Q: A tryptophan sits among the strands of this site on small ribosomal subunit protein bS6m, from Phaeosphaeria nodorum.

The target is: MLYEMIGVVRPGRLSEVKEIAKTAGNIILSQQGVVRGYSNWGTFLLPKPAKKLQSTHHYGHHFIMRFDASARAQHALRRTMSLDPRLIRYSVVKMGEKFEHIKDVPGVAKFR

The starting minibinder, 69 residues long, is: GPLRPPVLLMLAARASRGAYLRVRRSLDRLARLDPRSPAFRRERRRLFRFLRRNPEIDVSPDEVRRMFQ

The predicted pose of the binder on its target:
């Protein structure tokens, strides 16, 4: 089953984004899944400030991981992601069984 | 700063799976179209209409409009 995980990481240290993305990918791989790719979008202003662990964040570093996994594997991913204090927000979205035409969302604002 | 497509996608994802898929498809189409073309303007209008009809995606029309400037 094809999924997308969208993550919003506290800003300031690119290493934290990389570590979280790596952890997410390793969970999928350890559960016989496939990581199709990542999109590293960058830091953007949040429409509403987000609170995590007594801190209020106005900005967040957004990334996507696209992957194939069982329902069990994506539940394992959610459990670990929910525990990471550096990950302000995340979502895992079921995309479908065959989704060959889904590409990276434009992460850099080059629409001019 | 202006609302960026990834932020809109996150808002849609928090609302529902269906909202995410619809917005994702729109953004993919817009990324492939010339911003000055009639097709781009039509797809942008469709997206604005969708967002207005789906207020659970907590974004203002002005924020979406700025995303494409």
């Amino acid at each position: 089953m094809l999924y997308e995980m969208i993550g919003v990481v506290r800003p300031g240290r690119l290493s934290e984004v990389k570590e979280i993305a790596k952890t997410a990918g390793n969970i999928i791989l350890s559960q016989q899944g496939v990581v199709r790719g990542y999109s590293n979008w960058g830091t953007f202003l949040l429409p509403k400030p987000a609170k995590k662990l007594q801190s209020t964040h106005h900005y967040g570093h957004h990334f996507i991981m696209r992957f194939d996994a069982s329902a069990r594997a994506q539940h394992a991913l959610r459990r670990t992601m929910s525990l990471d204090p550096r990950l302000i927000r995340y979502s895992v979205v079921k995309m479908g069984e065959k989704f060959e035409h889904i590409k990276d969302v434009p992460g850099v604002a080059k629409f001019r | 700063g202006p609302l960026r497509p990834p932020v809109l996608l996150m808002l849609a994802a928090r609302a529902s799976r269906g909202a995410y898929l619809r917005v994702r498809r729109s953004l993919d189409r817009l990324a492939r179209l010339d911003p000055r073309s009639p097709a781009f303007r039509r797809e942008r209008r469709r997206l604005f209409r969708f967002l207005r009809r789906n207020p659970e995606i907590d974004v203002s029309p002005d924020e979406v409009r700025r995303m494409f400037q």

How do they meet?

A: That tryptophan, target Trp41, lies against Pro6 and Leu9 of the binder's first helix. The second helix runs past target Glu4, Met95 and a long loop. All structures here are computed, and each mutation's effect is inferred from the predicted interface rather than measured.

Q: Is binding gained or reduced with L11T/Y20H?

A: Predicted binding is sharply reduced. Binder Leu11 originally rests on target Pro47, while Tyr20, in the second helix, hydrogen-bonds to target Glu4 and covers Ile6, Val93 and Met95. The variant has no reliable placement. Both replacements are smaller and more polar, so either may cost hydrophobic contact.

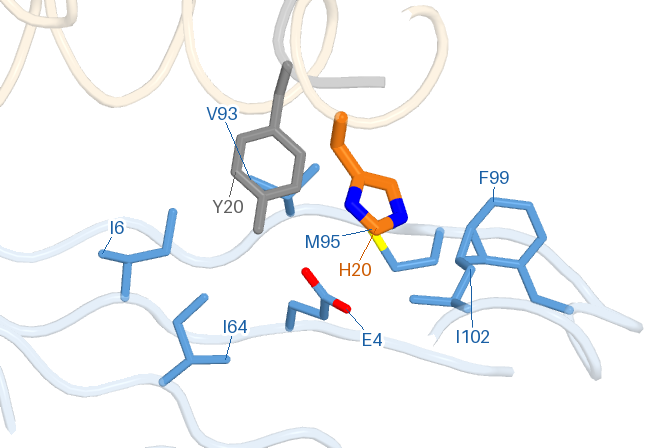
Y20H is overlaid on the earlier pose near target Glu4, Ile6 and Met95, with the old side chain gray, the new orange and target residues blue. The close-ups each come from a single predicted structure, whose polar contacts are dashed; the text counts only contacts that most of the models share.

Q: Where does V7I/D28S land relative to the current lead, still the starting design?

A: Far below it, with no dependable predicted pose. Binder Val7 fits against target Phe44, Pro47 and His62, whereas Asp28 only grazes the long loop. Isoleucine's extra carbon may crowd a snug spot, though the two effects aren't separated.

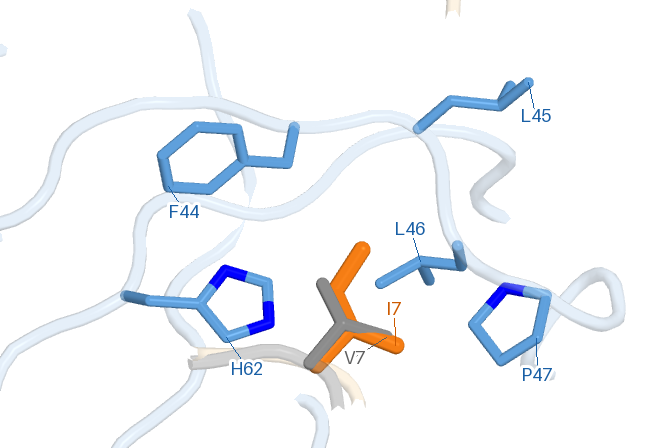
V7I is shown beside target Phe44, Pro47 and His62.

Q: Is it true that Y20R/Q69D leaves binding unaffected?

A: No, predicted binding drops steeply, and the docking becomes uncertain. Binder Gln69 has no stable target contact, so suspicion falls on position 20. Arginine could in principle pair with target Glu4, but it probably replaces the ring poorly over the neighbouring hydrophobic residues.

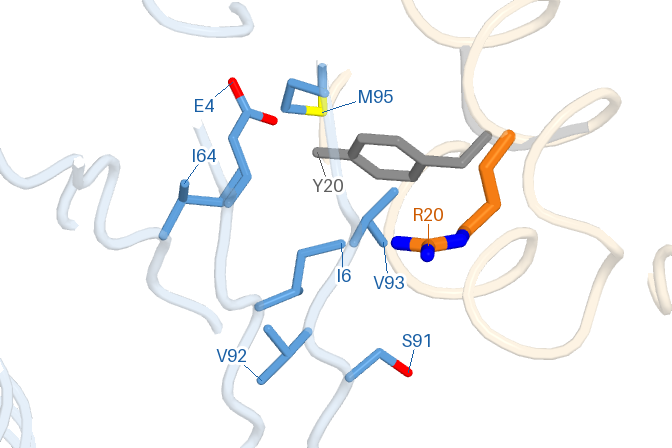
Y20R is overlaid on the earlier pose near target Glu4, Ile6 and Val93.

Q: Does Y20A/D58M do anything to binding at all?

A: Yes, it greatly weakens predicted binding, leaving no convincing pose. Alanine removes Tyr20's ring and hydroxyl, and methionine cannot keep the salt bridge from binder loop residue Asp58 to target Lys48. Either loss could matter.

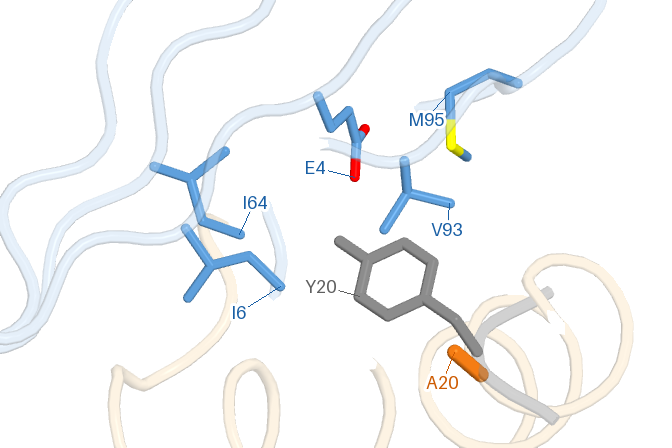
Y20A is overlaid on the earlier pose near target Glu4, Val93 and Met95.

Q: Evaluate R24N/D28G: better binder, worse binder, or equivalent?

A: A far worse binder in the prediction, with no settled placement. Binder Arg24 normally forms a salt bridge with target Glu4, hydrogen-bonds to the Lys103 backbone and leans on Val105. Asparagine lacks that charge and reach, and glycine may also loosen the second helix.

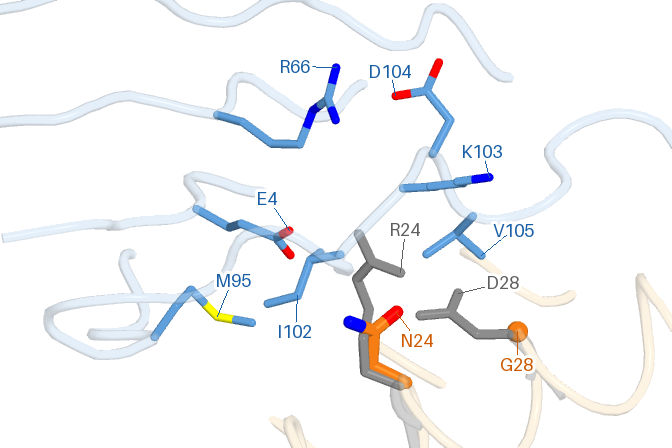
R24N/D28G is overlaid on the earlier pose near target Glu4, Lys103 and Val105.

Q: Does V7I/L9E/R24V make this a better or a worse binder?

A: A much worse one, as modelled, and its position is uncertain. Glutamate puts a charge where binder Leu9 meets hydrophobic target Trp41 and Val105, valine gives up the salt bridge to target Glu4, and V7I recurs. No single mutation can be blamed.

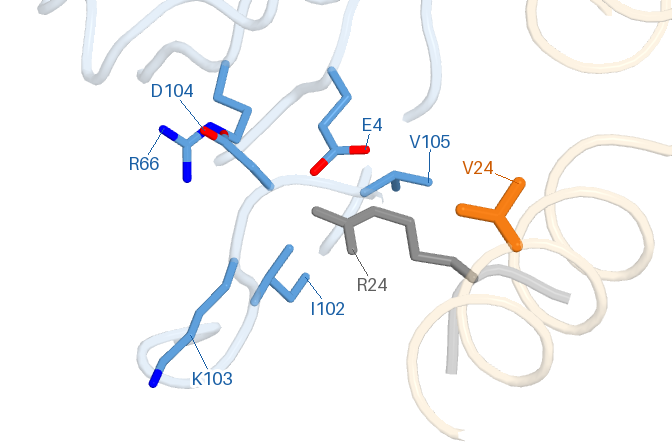
R24V is overlaid on the earlier pose near target Glu4, Arg66 and Val105.

Q: Is binding gained or reduced with P6D/M10I/A31P?

A: Heavily reduced, with no trustworthy computed pose. Binder Pro6 nestles among target Trp41, Phe44 and His62; Met10 reaches target Ile6, Val8 and Arg89 through Ser91; Ala31 touches target Pro106. A charge among aromatic rings, a branched replacement for flexible methionine and a proline in the second helix are all plausible causes.

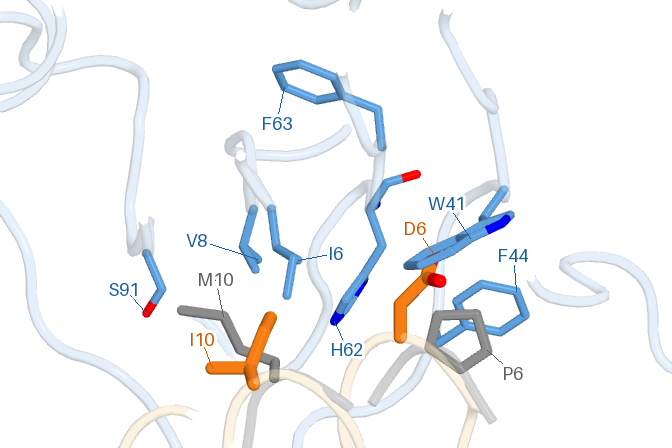
P6D/M10I is overlaid on the earlier pose near target Val8, Trp41 and Phe44.

Q: Where does R4F/P6M/L9V land relative to the current lead?

A: Far below it in the prediction, without a clear docking. Binder Arg4 lies on target Phe44, and Pro6 and Leu9 share target Trp41. The replacements are all hydrophobic, which suggests shape matters too: methionine may be too long, or valine too short.

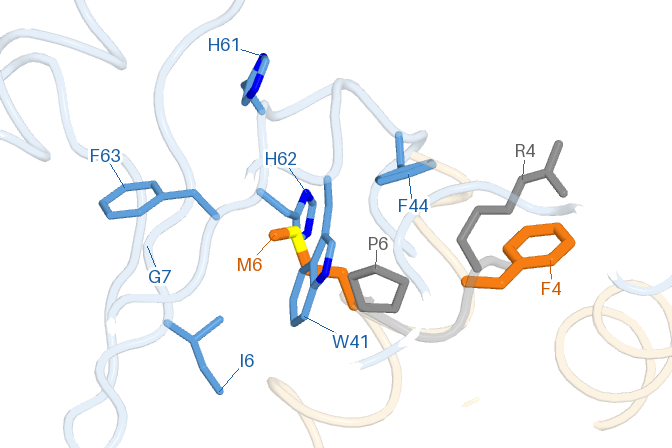
R4F/P6M is overlaid on the earlier pose near target Trp41, Phe44 and His62.

Q: Is it true that R4D/L27I/E63D leaves binding unaffected?

A: No, predicted binding rises, and this becomes the current lead. Binder Asp4 rests on target Phe44 as arginine did. In the second helix, Leu27 only brushes target Pro106, whereas Ile27 sits against target Phe111. Binder position 63 loses a faint contact with target Pro47. The new hydrophobic contact may help, but it isn't isolated.

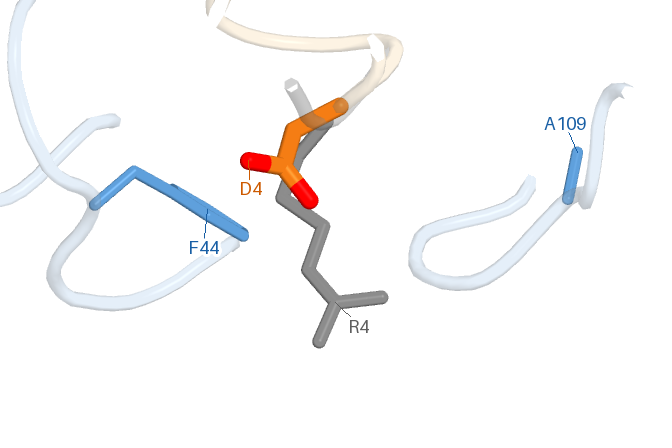
R4D is shown with target Phe44 and Ala109.

Q: Does V7W/D58E do anything to binding?

A: Yes, it severely weakens modelled binding, and no firm pose emerges. Tryptophan is probably too bulky for binder Val7's place against target Phe44 and Pro47. Glutamate keeps the charge at position 58, although its length could disturb the pairing with target Lys48.

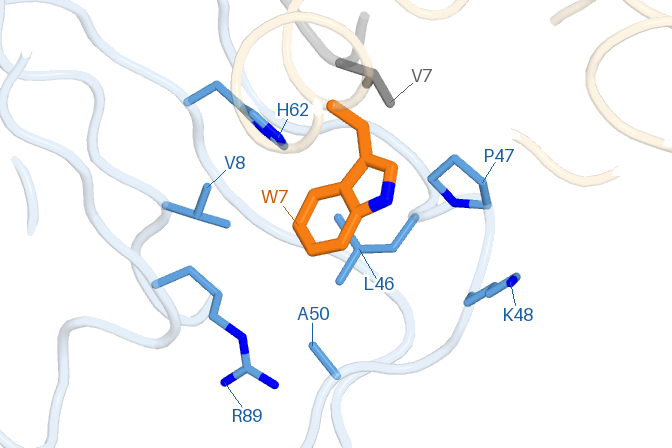
V7W is shown among target Pro47, Lys48 and His62.

Q: Evaluate L9Y/P35W: better, worse, or equivalent?

A: Better, by prediction, so both mutations join the current lead. Binder Tyr9 keeps leucine's contacts with target Trp41 and Val105, and adds packing and a backbone hydrogen bond at Pro106. A ring with a polar tip seems to suit this spot. Binder Trp35 skims target Lys110 and Arg112, where proline made no lasting contact. Elsewhere, binder Pro5 and Pro6 gain contact with target Gly107, while Arg24 loses its hydrogen bond to target Lys103 and Arg32 no longer sits near that like charge.

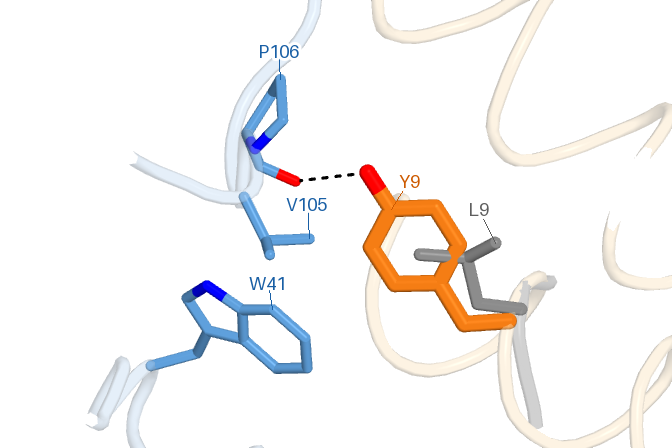
L9Y is shown with target Trp41, Val105 and Pro106.

Q: Where does P6A/A13S land relative to the current lead?

A: Far below it, with no secure predicted placement. Binder Pro6 touches target Trp41, Phe44, His62 and Gly107, while Ala13 hardly reaches the target's strands. Losing proline's ring against the aromatic side chains is the likelier cause.

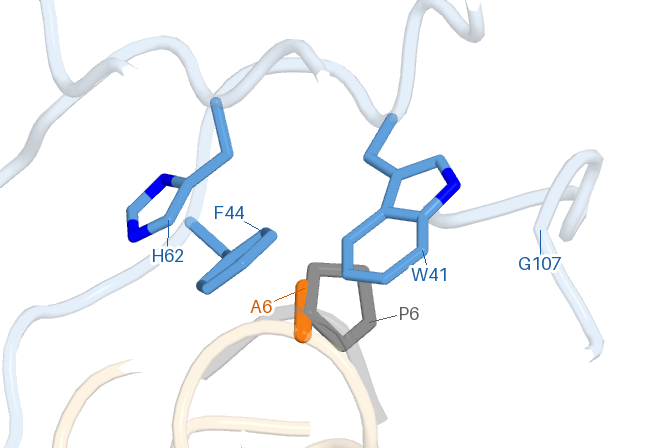
P6A is shown among target Trp41, Phe44, His62 and Gly107.

Q: Is it true that D4R/A13S/R44A leaves binding unaffected?

A: No, computed binding drops. Binder Arg4 still meets target Phe44, and Ser13 gains a hydrogen bond to target Ser91. However, trimming binder Arg44, in the third helix, removes its packing and backbone hydrogen bond with target Phe111, which may outweigh that gain. A pose survives with Ser13, further implicating P6A in the previous design.

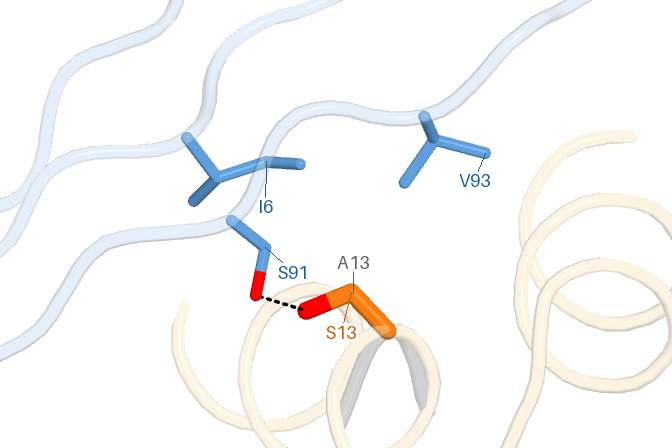
A13S is shown beside target Ile6, Ser91 and Val93.

Q: Does L3R/D28E do anything to binding at all?

A: Yes, predicted binding is much weaker, and the pose is unresolved. In the current lead, binder Leu3 only grazes target Phe111, and Asp28 just reaches target Phe99 and Pro106. Such light contacts don't explain the loss.

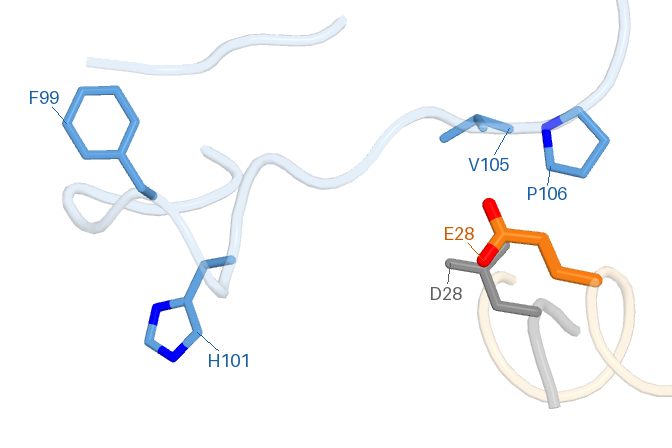
D28E is shown near target Phe99, His101 and Pro106.

Q: Evaluate M10F/D28S: better, worse, or equivalent?

A: Worse, as modelled. Binder Phe10 keeps methionine's contacts with target Ile6, Val8, Arg89 and Tyr90 and adds Ser91. Binder Ser28 brushes only target Pro106, and Arg17 gains a hydrogen bond to the backbone of target Met95. The contacts offer no clear reason for the decline.

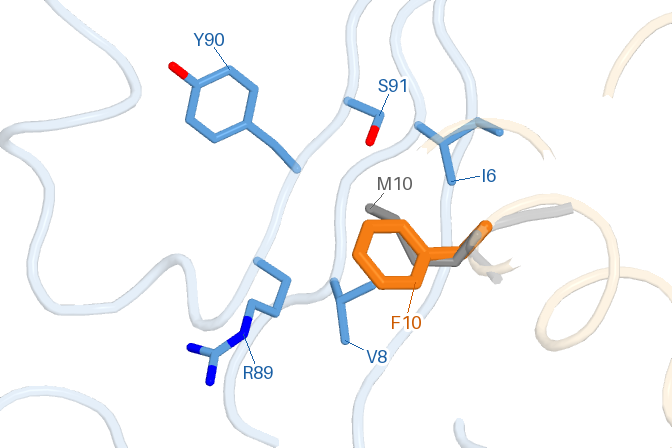
M10F is shown against target Ile6, Val8, Arg89, Tyr90 and Ser91.

Q: Does L3I/F48I make this a better or a worse binder?

A: A better one in the prediction, and it becomes the current lead. Binder Leu3 grazes target Phe111 and Phe48, in the third helix, presses against it, yet neither isoleucine holds a target contact. Instead, binder Arg14, Trp35 and Asp58 gain packing against target Arg89, Arg112 and Lys48, respectively. The benefit may come indirectly, from a small shift in fit.

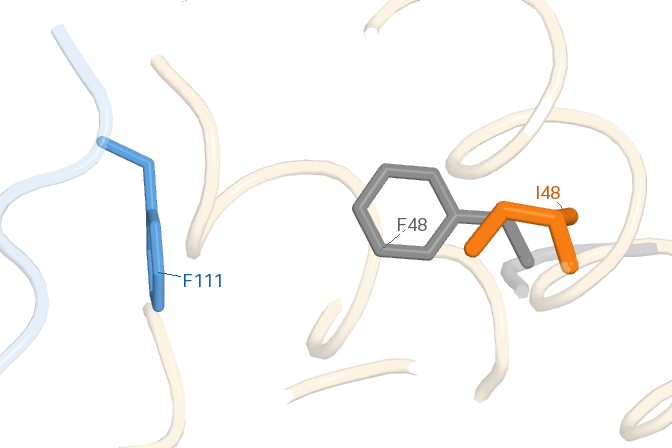
F48I is shown with target Phe111.

Q: Which design is best overall?

A: That one, carrying L3I/R4D/L9Y/L27I/P35W/F48I/E63D. It is predicted to bind far better than the start, with a confidently modelled interface.

Its sequence is: GPIDPPVLYMLAARASRGAYLRVRRSIDRLARLDWRSPAFRRERRRLIRFLRRNPEIDVSPDDVRRMFQ

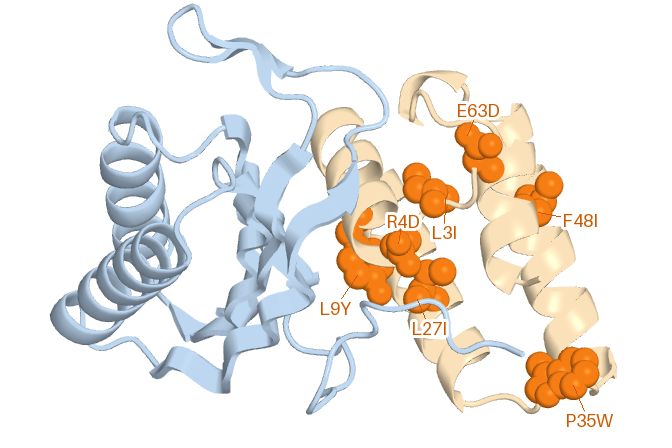
The final complex shows the target in pale blue and the binder in pale orange, with side chains changed from the start as orange spheres.

Q: What does this target want from a binder?

A: The predictions favor a closely fitted first helix: compact Pro6 and Val7 around target Phe44, Tyr9 spanning target Trp41 and Pro106, and flexible Met10 over target Ile6 and Val8. On the second helix, they favor aromatic Tyr20 and long, positive Arg24, both engaging target Glu4 while covering hydrophobic neighbours. At the edges, acidic binder Asp58 pairs with target Lys48, and hydrophobic binder residues, including Leu30, Trp35 and Phe40, gather around target Phe111.

They disfavor designs that replace binder Pro6, Met10, Tyr20 or Arg24, enlarge Val7, or put a charged or smaller residue at position 9. Designs altering Asp28 also all fare worse, for unclear reasons. Because mutations always come in combination here, each single-position preference remains an inference.